# Nanobody substitutions at the HigA interface

The target is a bacterial HigA family addiction module antidote protein: MSRPPTHPGEYIEETLEELNMSARELSLVLGVPTNRITEIVRGRRGITADTALRIGRWLGTGPDVWMNLQKTWELRTAEQDHGADIERSVRPREVAEADSPVYGT

Starting nanobody, numbered sequentially along the chain: QVQLVESGGGLVQAGGSLRLSCAASGSISGFLTVGWYRQAPGKQRELVAVIIVMTIKLYADSVEGRSTISSDNAKNTVYLQLSSLKPEDTAVYYCNAGPLNEESPAVTDQYWGQGTQVTVSS

Structure prediction before any mutation:
């Protein structure tokens, strides 16, 4: 069993802990409802583009790194939860290394 | 006030590697963020890699898997190792540090280095 993928909220939680800063304090800095921050930290809410822009401005990172963390978490979670079923039920499109083979030749 | 000096840039062939160094004149352990940004001709400056609260390492998607940010706190130095370099990695690379202000945690007062040129030829 692999460990669950890291939710982006874990990085936010660790940052708050190192700063000795509450979720409420961060919500005031970002101008968002406090429950958005608490649910992100708990891994119950994803990081949207709006949240990524606000966090990215606060930390000076820009938004893209936060959106990429969210994307990775979603893909790895879906793979762990549904990967085997998807492999059984969806066949890959065959990638030809040459143009279509000519049958009967 | 902190001064940042980058080094380690240069001309390198595609597929090669470089290690960039950022030496700070003061302690880096007091920073909220320390990281590397780059600006290619005609493009906006973009994040490459950052250390947040000296523990969390995050990377731009374009360099993930082929870059490593690290620090040597005793030397007040942050490193960026770049491997599998591509011509699109050609840019001026800047070190940036955002201080942790105990009274006012503002990130807008950041320190920048002068930059170091990385040129990747095919």
């Amino acid at each position: 069993m692999s460990r669950p993928p890291t939710h982006p909220g874990e990085y936010i939680e660790e940052t708050l802990e190192e700063l000795n800063m509450s979720a409420r304090e961060l919500s005031l800095v970002l101008g968002v409802p406090t429950n958005r921050i608490t649910e992100i930290v708990r891994g119950r809410r994803g990081i949207t583009a709006d949240t990524a822009l606000r966090i990215g401005r606060w930390l000076g990172t820009g938004p893209d790194v936060w959106m990429n963390l969210q994307k990775t978490w979603e893909l790895r979670t879906a793979e762990q939860d549904h990967g085997a079923d998807i492999e059984r039920s969806v066949r890959p499109r065959e990638v030809a290394e040459a143009d279509s083979p000519v049958y009967g030749t | 006030q902190v001064q940042l000096v980058e080094s380690g840039g240069g001309l390198v062939q595609a597929g090669g590697s470089l290690r960039l160094s950022c030496a700070a004149s003061g302690s880096i352990s007091g920073f909220l963020t320390v990281g590397w940004y780059r600006q290619a001709p005609g493009k906006q400056r973009e994040l490459v890699a950052v250390i947040i609260v000296m523990t969390i390492k995050l990377y731009a998607d374009s360099v993930e898997g082929r870059s490593t940010i690290s620090s040597d706190n005793a030397k007040n130095t942050v490193y960026l190792q770049l491997s599998s370099l591509k011509p699109e990695d050609t840019a001026v690379y800047y070190c940036n540090a955002g201080p942790l202000n105990e009274e006012s945690p503002a990130v807008t007062d950041q320190y920048w280095g002068q930059g170091t040129q990385v040129t990747v030829s095919s």

All structures and binding effects here are computational predictions, not experimental measurements.

## CDR2 and CDR3 on the target's helices

The first candidate is V53D/I56F. In the nanobody's CDR2, V53 rests against target T15, E18 and L19, and I56 against Y11, E14 and T15. It ranks far lower than the starting design, which remains the parent. No reliable pose emerges, but an aspartate near target E18 could be repelled, and phenylalanine may be too bulky.

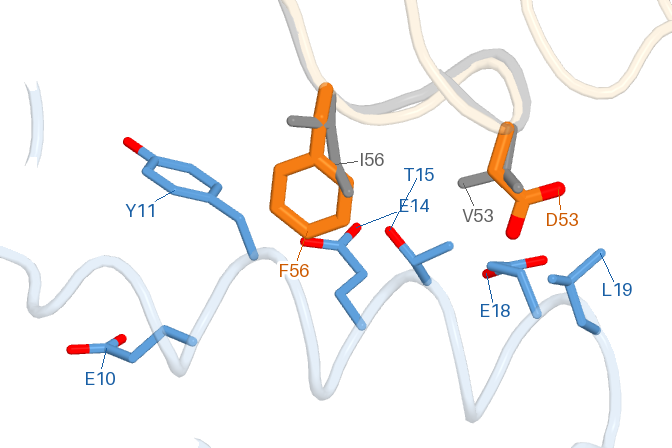
V53D/I56F laid onto the parent's pose near target Y11, E14, T15, E18 and L19, with old side chains gray, new ones orange and target residues blue. Dashes in these pictures mark polar contacts in a single prediction; a bond that most other predictions lack is treated as absent in the text.

P105F/A106R changes CDR3, where P105 only grazes target W58 and A106 has no lasting contact. Predicted affinity is higher, and this becomes the parent. F105 lies against target M21 and E25 and hydrogen-bonds to W58 through its backbone, while R106 brushes L28 and V29. Binder L32 also gains contact with target W58, and binder D61 a hydrogen bond to N68. The phenyl ring plausibly covers surface that proline could not reach, though the two substitutions are not tested separately.

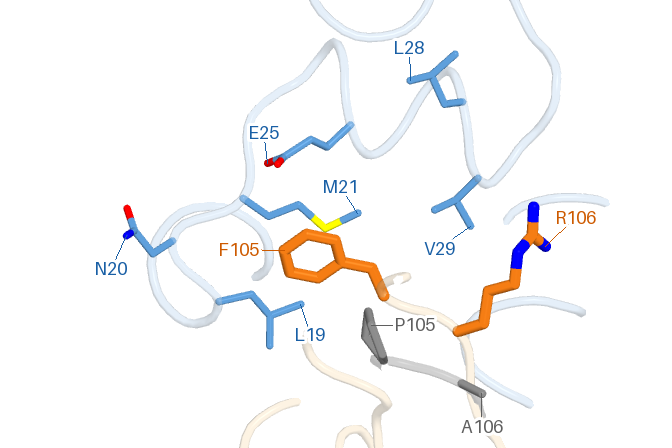
P105F/A106R with target M21, E25, L28 and V29.

## Around target T15 and L59

T33W/V53W replaces CDR1's T33, which touches target L59 and hydrogen-bonds to its backbone, along with V53 on the T15/E18/L19 patch. Predicted binding is greatly reduced, and the complex cannot be modelled with confidence. Tryptophan may simply not fit at one or both sites.

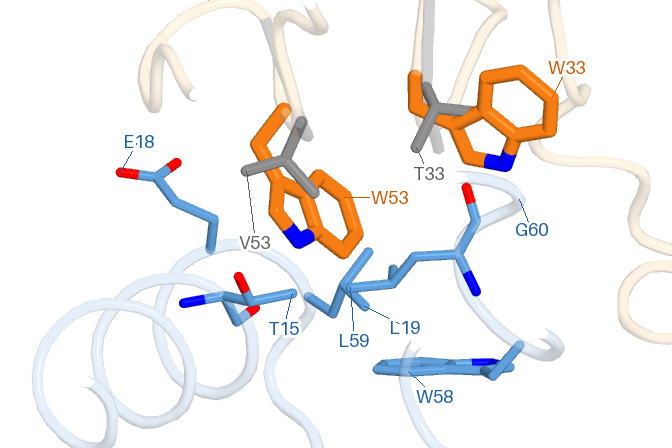
T33W/V53W laid onto the parent's pose near target T15, E18, L19, W58 and L59.

In I52L/V107W, the outgoing I52 of CDR2 contacts target T15 and L59, while V107 of CDR3 lightly touches W58. The candidate ranks lower. L52 meets target W66 instead and W107 reaches R57, but binder L100 loses L19, F105 loses E25, and D61 loses its hydrogen bond to N68. The new contacts apparently do not make up for those disturbed.

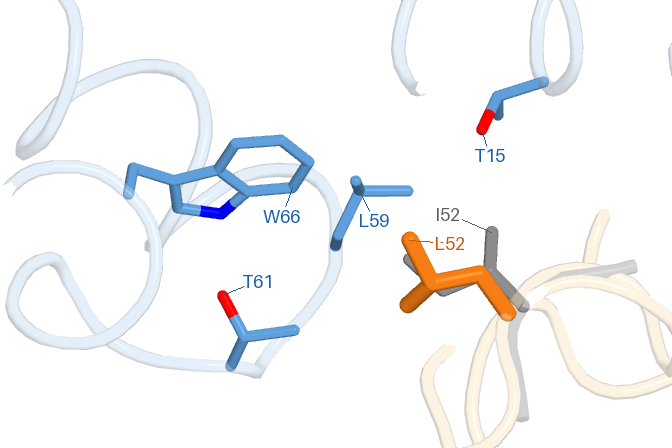
I52L with target T15, L59, T61 and W66.

## The target's Y11 and M21 patches

L58Q/F105Y alters binder L58, which nestles among target Y11, V65, W66 and L69, and F105, which covers M21 and E25. Predicted affinity is much lower. The nanobody adopts another pose, with Q58 just reaching target E14 and Y105 against L75, R76 and E79, hydrogen-bonded to the last. A polar amide probably suits leucine's nonpolar surroundings poorly.

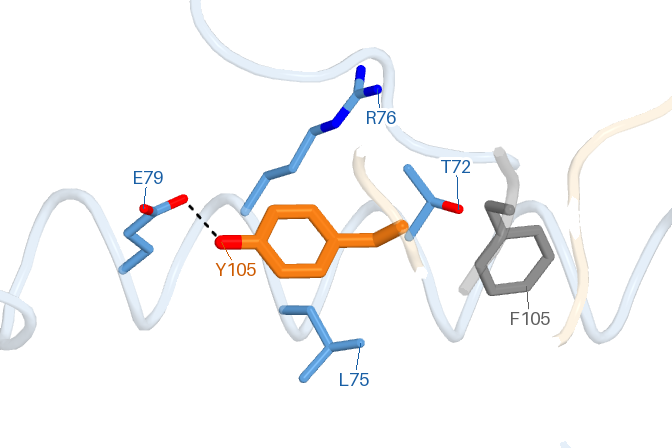
F105Y near target T72, L75, R76 and E79, with the parent laid onto the new pose.

Y59V/F105D combines a change at binder Y59, in slight contact with target V65, with removal of the ring over M21 and E25. It is predicted to impair binding. Neither new residue holds a contact, and others lapse, including binder L47 with target T61. Aspartate offers little nonpolar surface for M21 and may be repelled by E25.

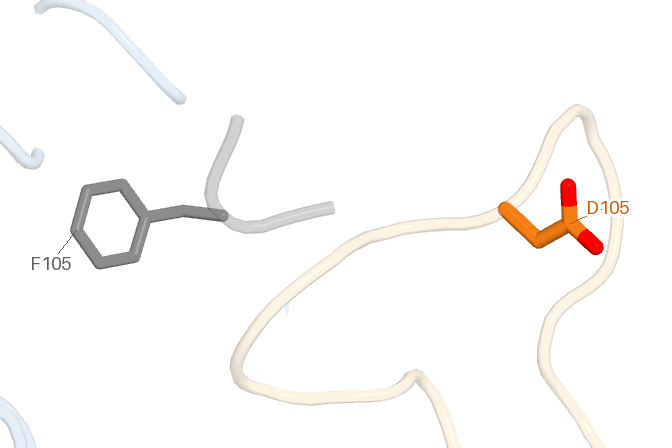
F105D, with the parent laid onto the new pose and no target residue close enough to draw.

## The target's T15 helix and the W58–L59 region

I52F/R106W puts aromatic rings in place of I52, against target T15 and L59, and R106, at the edge of L28 and V29. This candidate ranks far lower. The pose shifts: F52 contacts target W66, W106 finds no steady partner, and binder Y37 loses its hydrogen bond to the G60 backbone. Like leucine, phenylalanine trades T15 and L59 for W66, suggesting that isoleucine's branched shape matters.

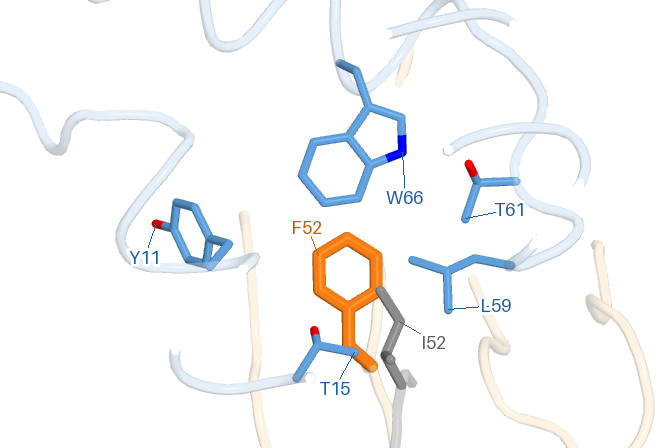
I52F with target Y11, T15, L59, T61 and W66.

V53T/R106K makes milder changes to V53, on target T15, E18 and L19, and to R106, beside L28 and V29. Predicted binding is essentially unchanged, and the parent is kept. T53 retains E18 and L19 but not T15, and K106 makes no lasting contact. Threonine's valine-like shape probably explains the tolerance, and arginine's light contacts seem dispensable.

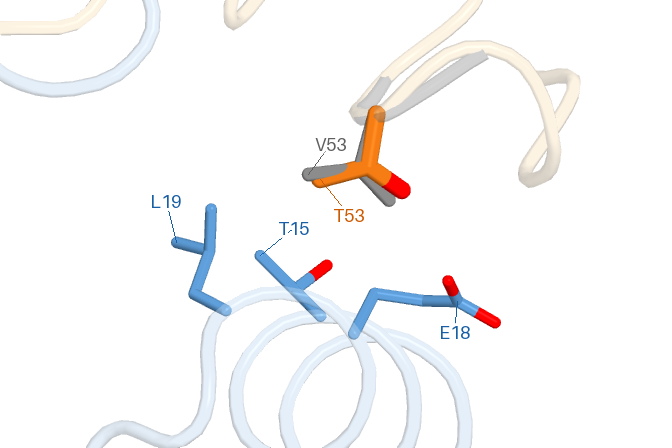
V53T with target T15, E18 and L19.

T33L/Y59M removes the threonine that hydrogen-bonds to the target's L59 backbone and the tyrosine that skims V65. Predicted affinity is much lower. L33 still touches target L59 and M59 still skims V65, but the hydrogen bond is gone, and neighboring binder L32 loses L19 and W58. Leucine has no hydroxyl, and its extra bulk may displace CDR1.

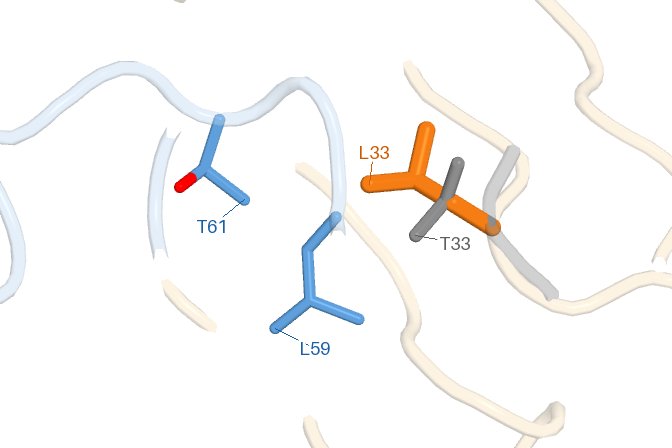
T33L with target L59 and T61.

## CDR2 and CDR3 from target Y11 to E25

T55I/F105Q replaces CDR2's T55, which hardly reaches target E14 and E18, and F105 over M21 and E25. The pair is predicted to impair binding severely. I55 gains target T15 and L19, but Q105 has no steady contact, and binder L32, T33 and L47 each lose a partner. Losing the ring is a plausible cause, though I55 may contribute.

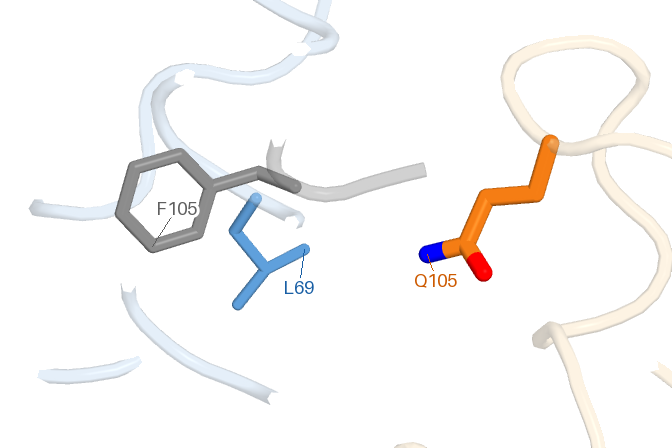
F105Q near target L69, with the parent laid onto the new pose.

L58W/F105Y enlarges both the leucine among target Y11, V65, W66 and L69 and the phenylalanine at M21 and E25. It ranks far lower. The binder's new W58 contacts V65, N68 and L69 but misses Y11 and W66, while Y105 only grazes the target's W58. Tryptophan may be too large for the site. Neither candidate with Y105 keeps the M21 contact, so the added hydroxyl may also be unwelcome.

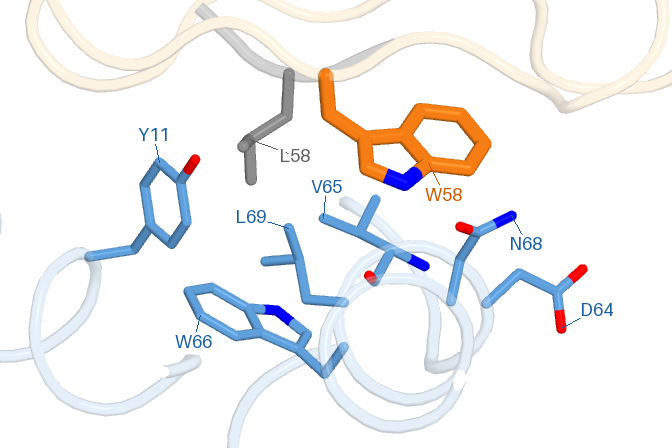
L58W with target Y11, V65, W66, N68 and L69.

I56L/R106P changes I56, against target Y11, E14 and T15, and R106, near L28 and V29. Predicted binding is sharply reduced. L56 keeps the same partners and P106 contacts target W58, but binder L32 and the F105 backbone both lose their hold on that tryptophan. Since lysine is tolerated at 106, proline's constraint on the backbone is a likelier problem than the loss of arginine, though L56 is not ruled out.

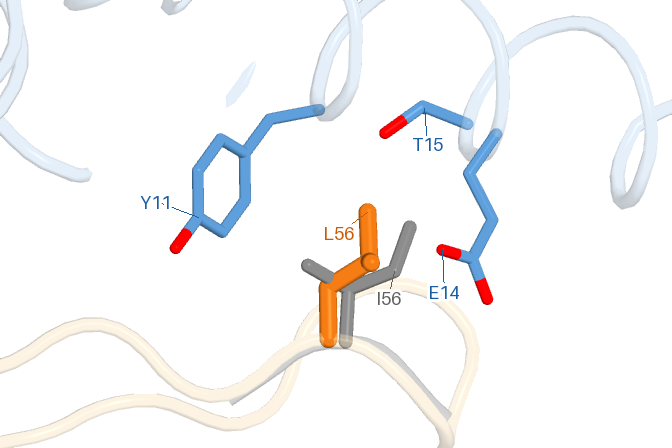
I56L with target Y11, E14 and T15.

## CDR1 and the two nonpolar patches

T33V/F105H swaps T33, hydrogen-bonded to target L59, for a nonpolar residue of similar shape, and F105, on M21 and E25, for a smaller, more polar ring. Predicted affinity is lower. V33 only brushes target L59 and T61, with no hydrogen bond. H105 keeps M21 and the backbone bond to W58 but loses E25. Shape alone seems insufficient at 33, and histidine appears to be only a partial stand-in for phenylalanine.

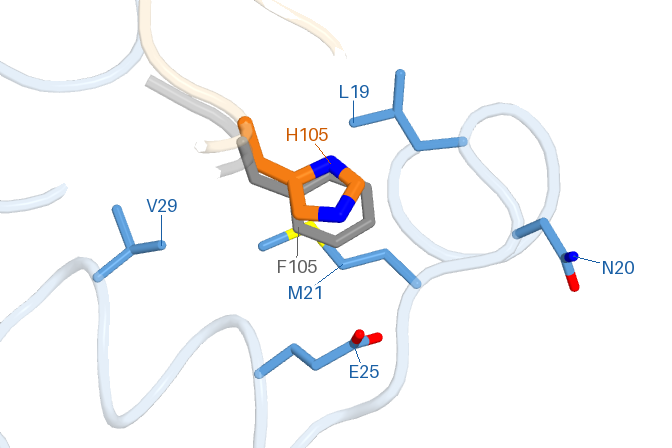
F105H with target L19, N20, M21, E25 and V29.

L58N/L100I alters the leucine in the target's Y11/V65/W66/L69 patch and CDR3's L100, which leans on L19. The candidate ranks lower. The pose is different, and neither new residue keeps a steady contact. As with glutamine, an amide at binder position 58 accompanies a changed pose, suggesting that leucine helps hold the nanobody in place.

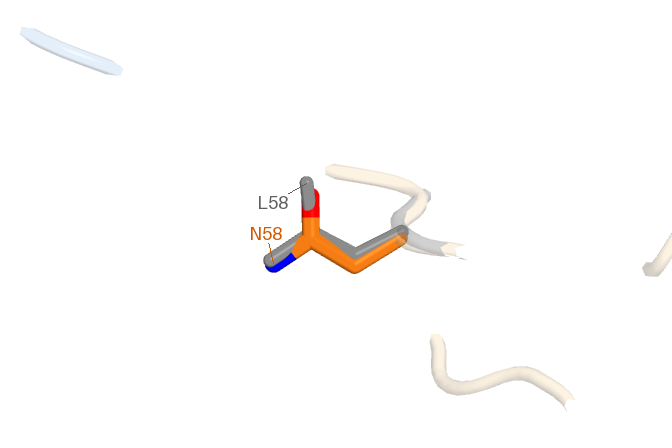
L58N, with the parent laid onto the new pose and no target residue close enough to draw.

## Around target E14, E18 and W58

T55K/V107P changes two lightly engaged residues, T55 near target E14 and E18 and V107 near W58. It is predicted to improve binding and becomes the parent. K55 lies along both glutamates and forms salt bridges with them, and P107 settles against target W58, although binder L32 loses L19. Charge complementarity and a snugger, stiffer CDR3 could each contribute.

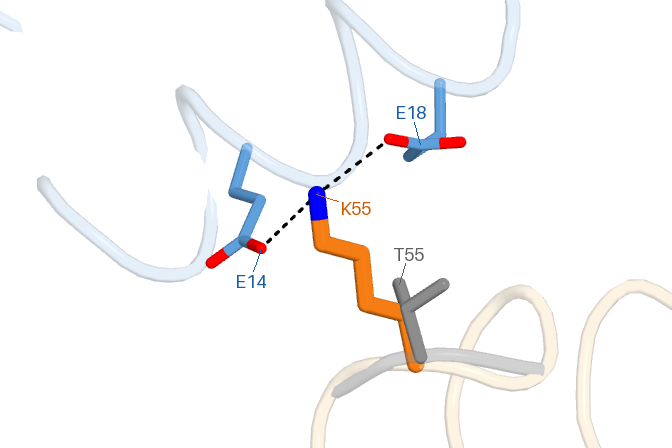
T55K with target E14 and E18.

V53K/F105I replaces V53, on target T15, E18 and L19, and F105, on M21 and E25. Predicted affinity is much lower, so the parent stays. K53 touches E18 and L19 without a salt bridge, I105 has no lasting contact, and neighboring binder I52 loses T15 and L59. Lysine may be too long here, and isoleucine, though nonpolar, may lack the ring's reach.

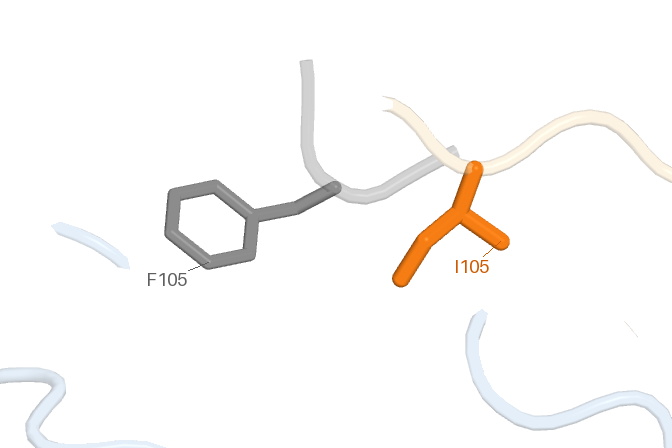
F105I, with the parent laid onto the new pose and no target residue close enough to draw.

## What this target wants from a binder

The best design carries T55K/P105F/A106R/V107P, ranks far higher than the start and has a confidently predicted interface: QVQLVESGGGLVQAGGSLRLSCAASGSISGFLTVGWYRQAPGKQRELVAVIIVMKIKLYADSVEGRSTISSDNAKNTVYLQLSSLKPEDTAVYYCNAGPLNEESFRPTDQYWGQGTQVTVSS

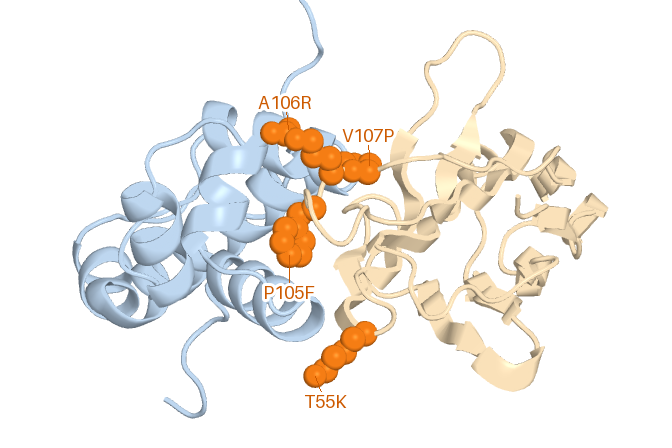
The final complex, with the target pale blue, the binder pale orange and side chains that differ from the start as orange spheres.

The predictions favor a CDR2 core of modest aliphatic side chains: I52 against target T15 and L59, V53 (or the similar threonine) by E18 and L19, I56 along Y11, E14 and T15, and L58 among Y11, V65, W66 and L69. In CDR1 they favor T33, whose hydroxyl can bond to the target's L59 backbone. The untested framework contacts persist too, with binder Y37 bonded to the G60 backbone, L47 on T61 and V65, and D61 engaging N68 and K71.

The predicted gains come where the binder initially made little contact. They favor lysine at 55 for target E14 and E18, phenylalanine at 105 for M21 and E25, and proline at 107 against W58. Position 106 accepts arginine or lysine.

The predictions argue against bulky rings in the CDR2 core, charge at 53, amides at 58, proline at 106, and replacing T33 or F105. Because every candidate changes two positions, these preferences are inferences from paired substitutions.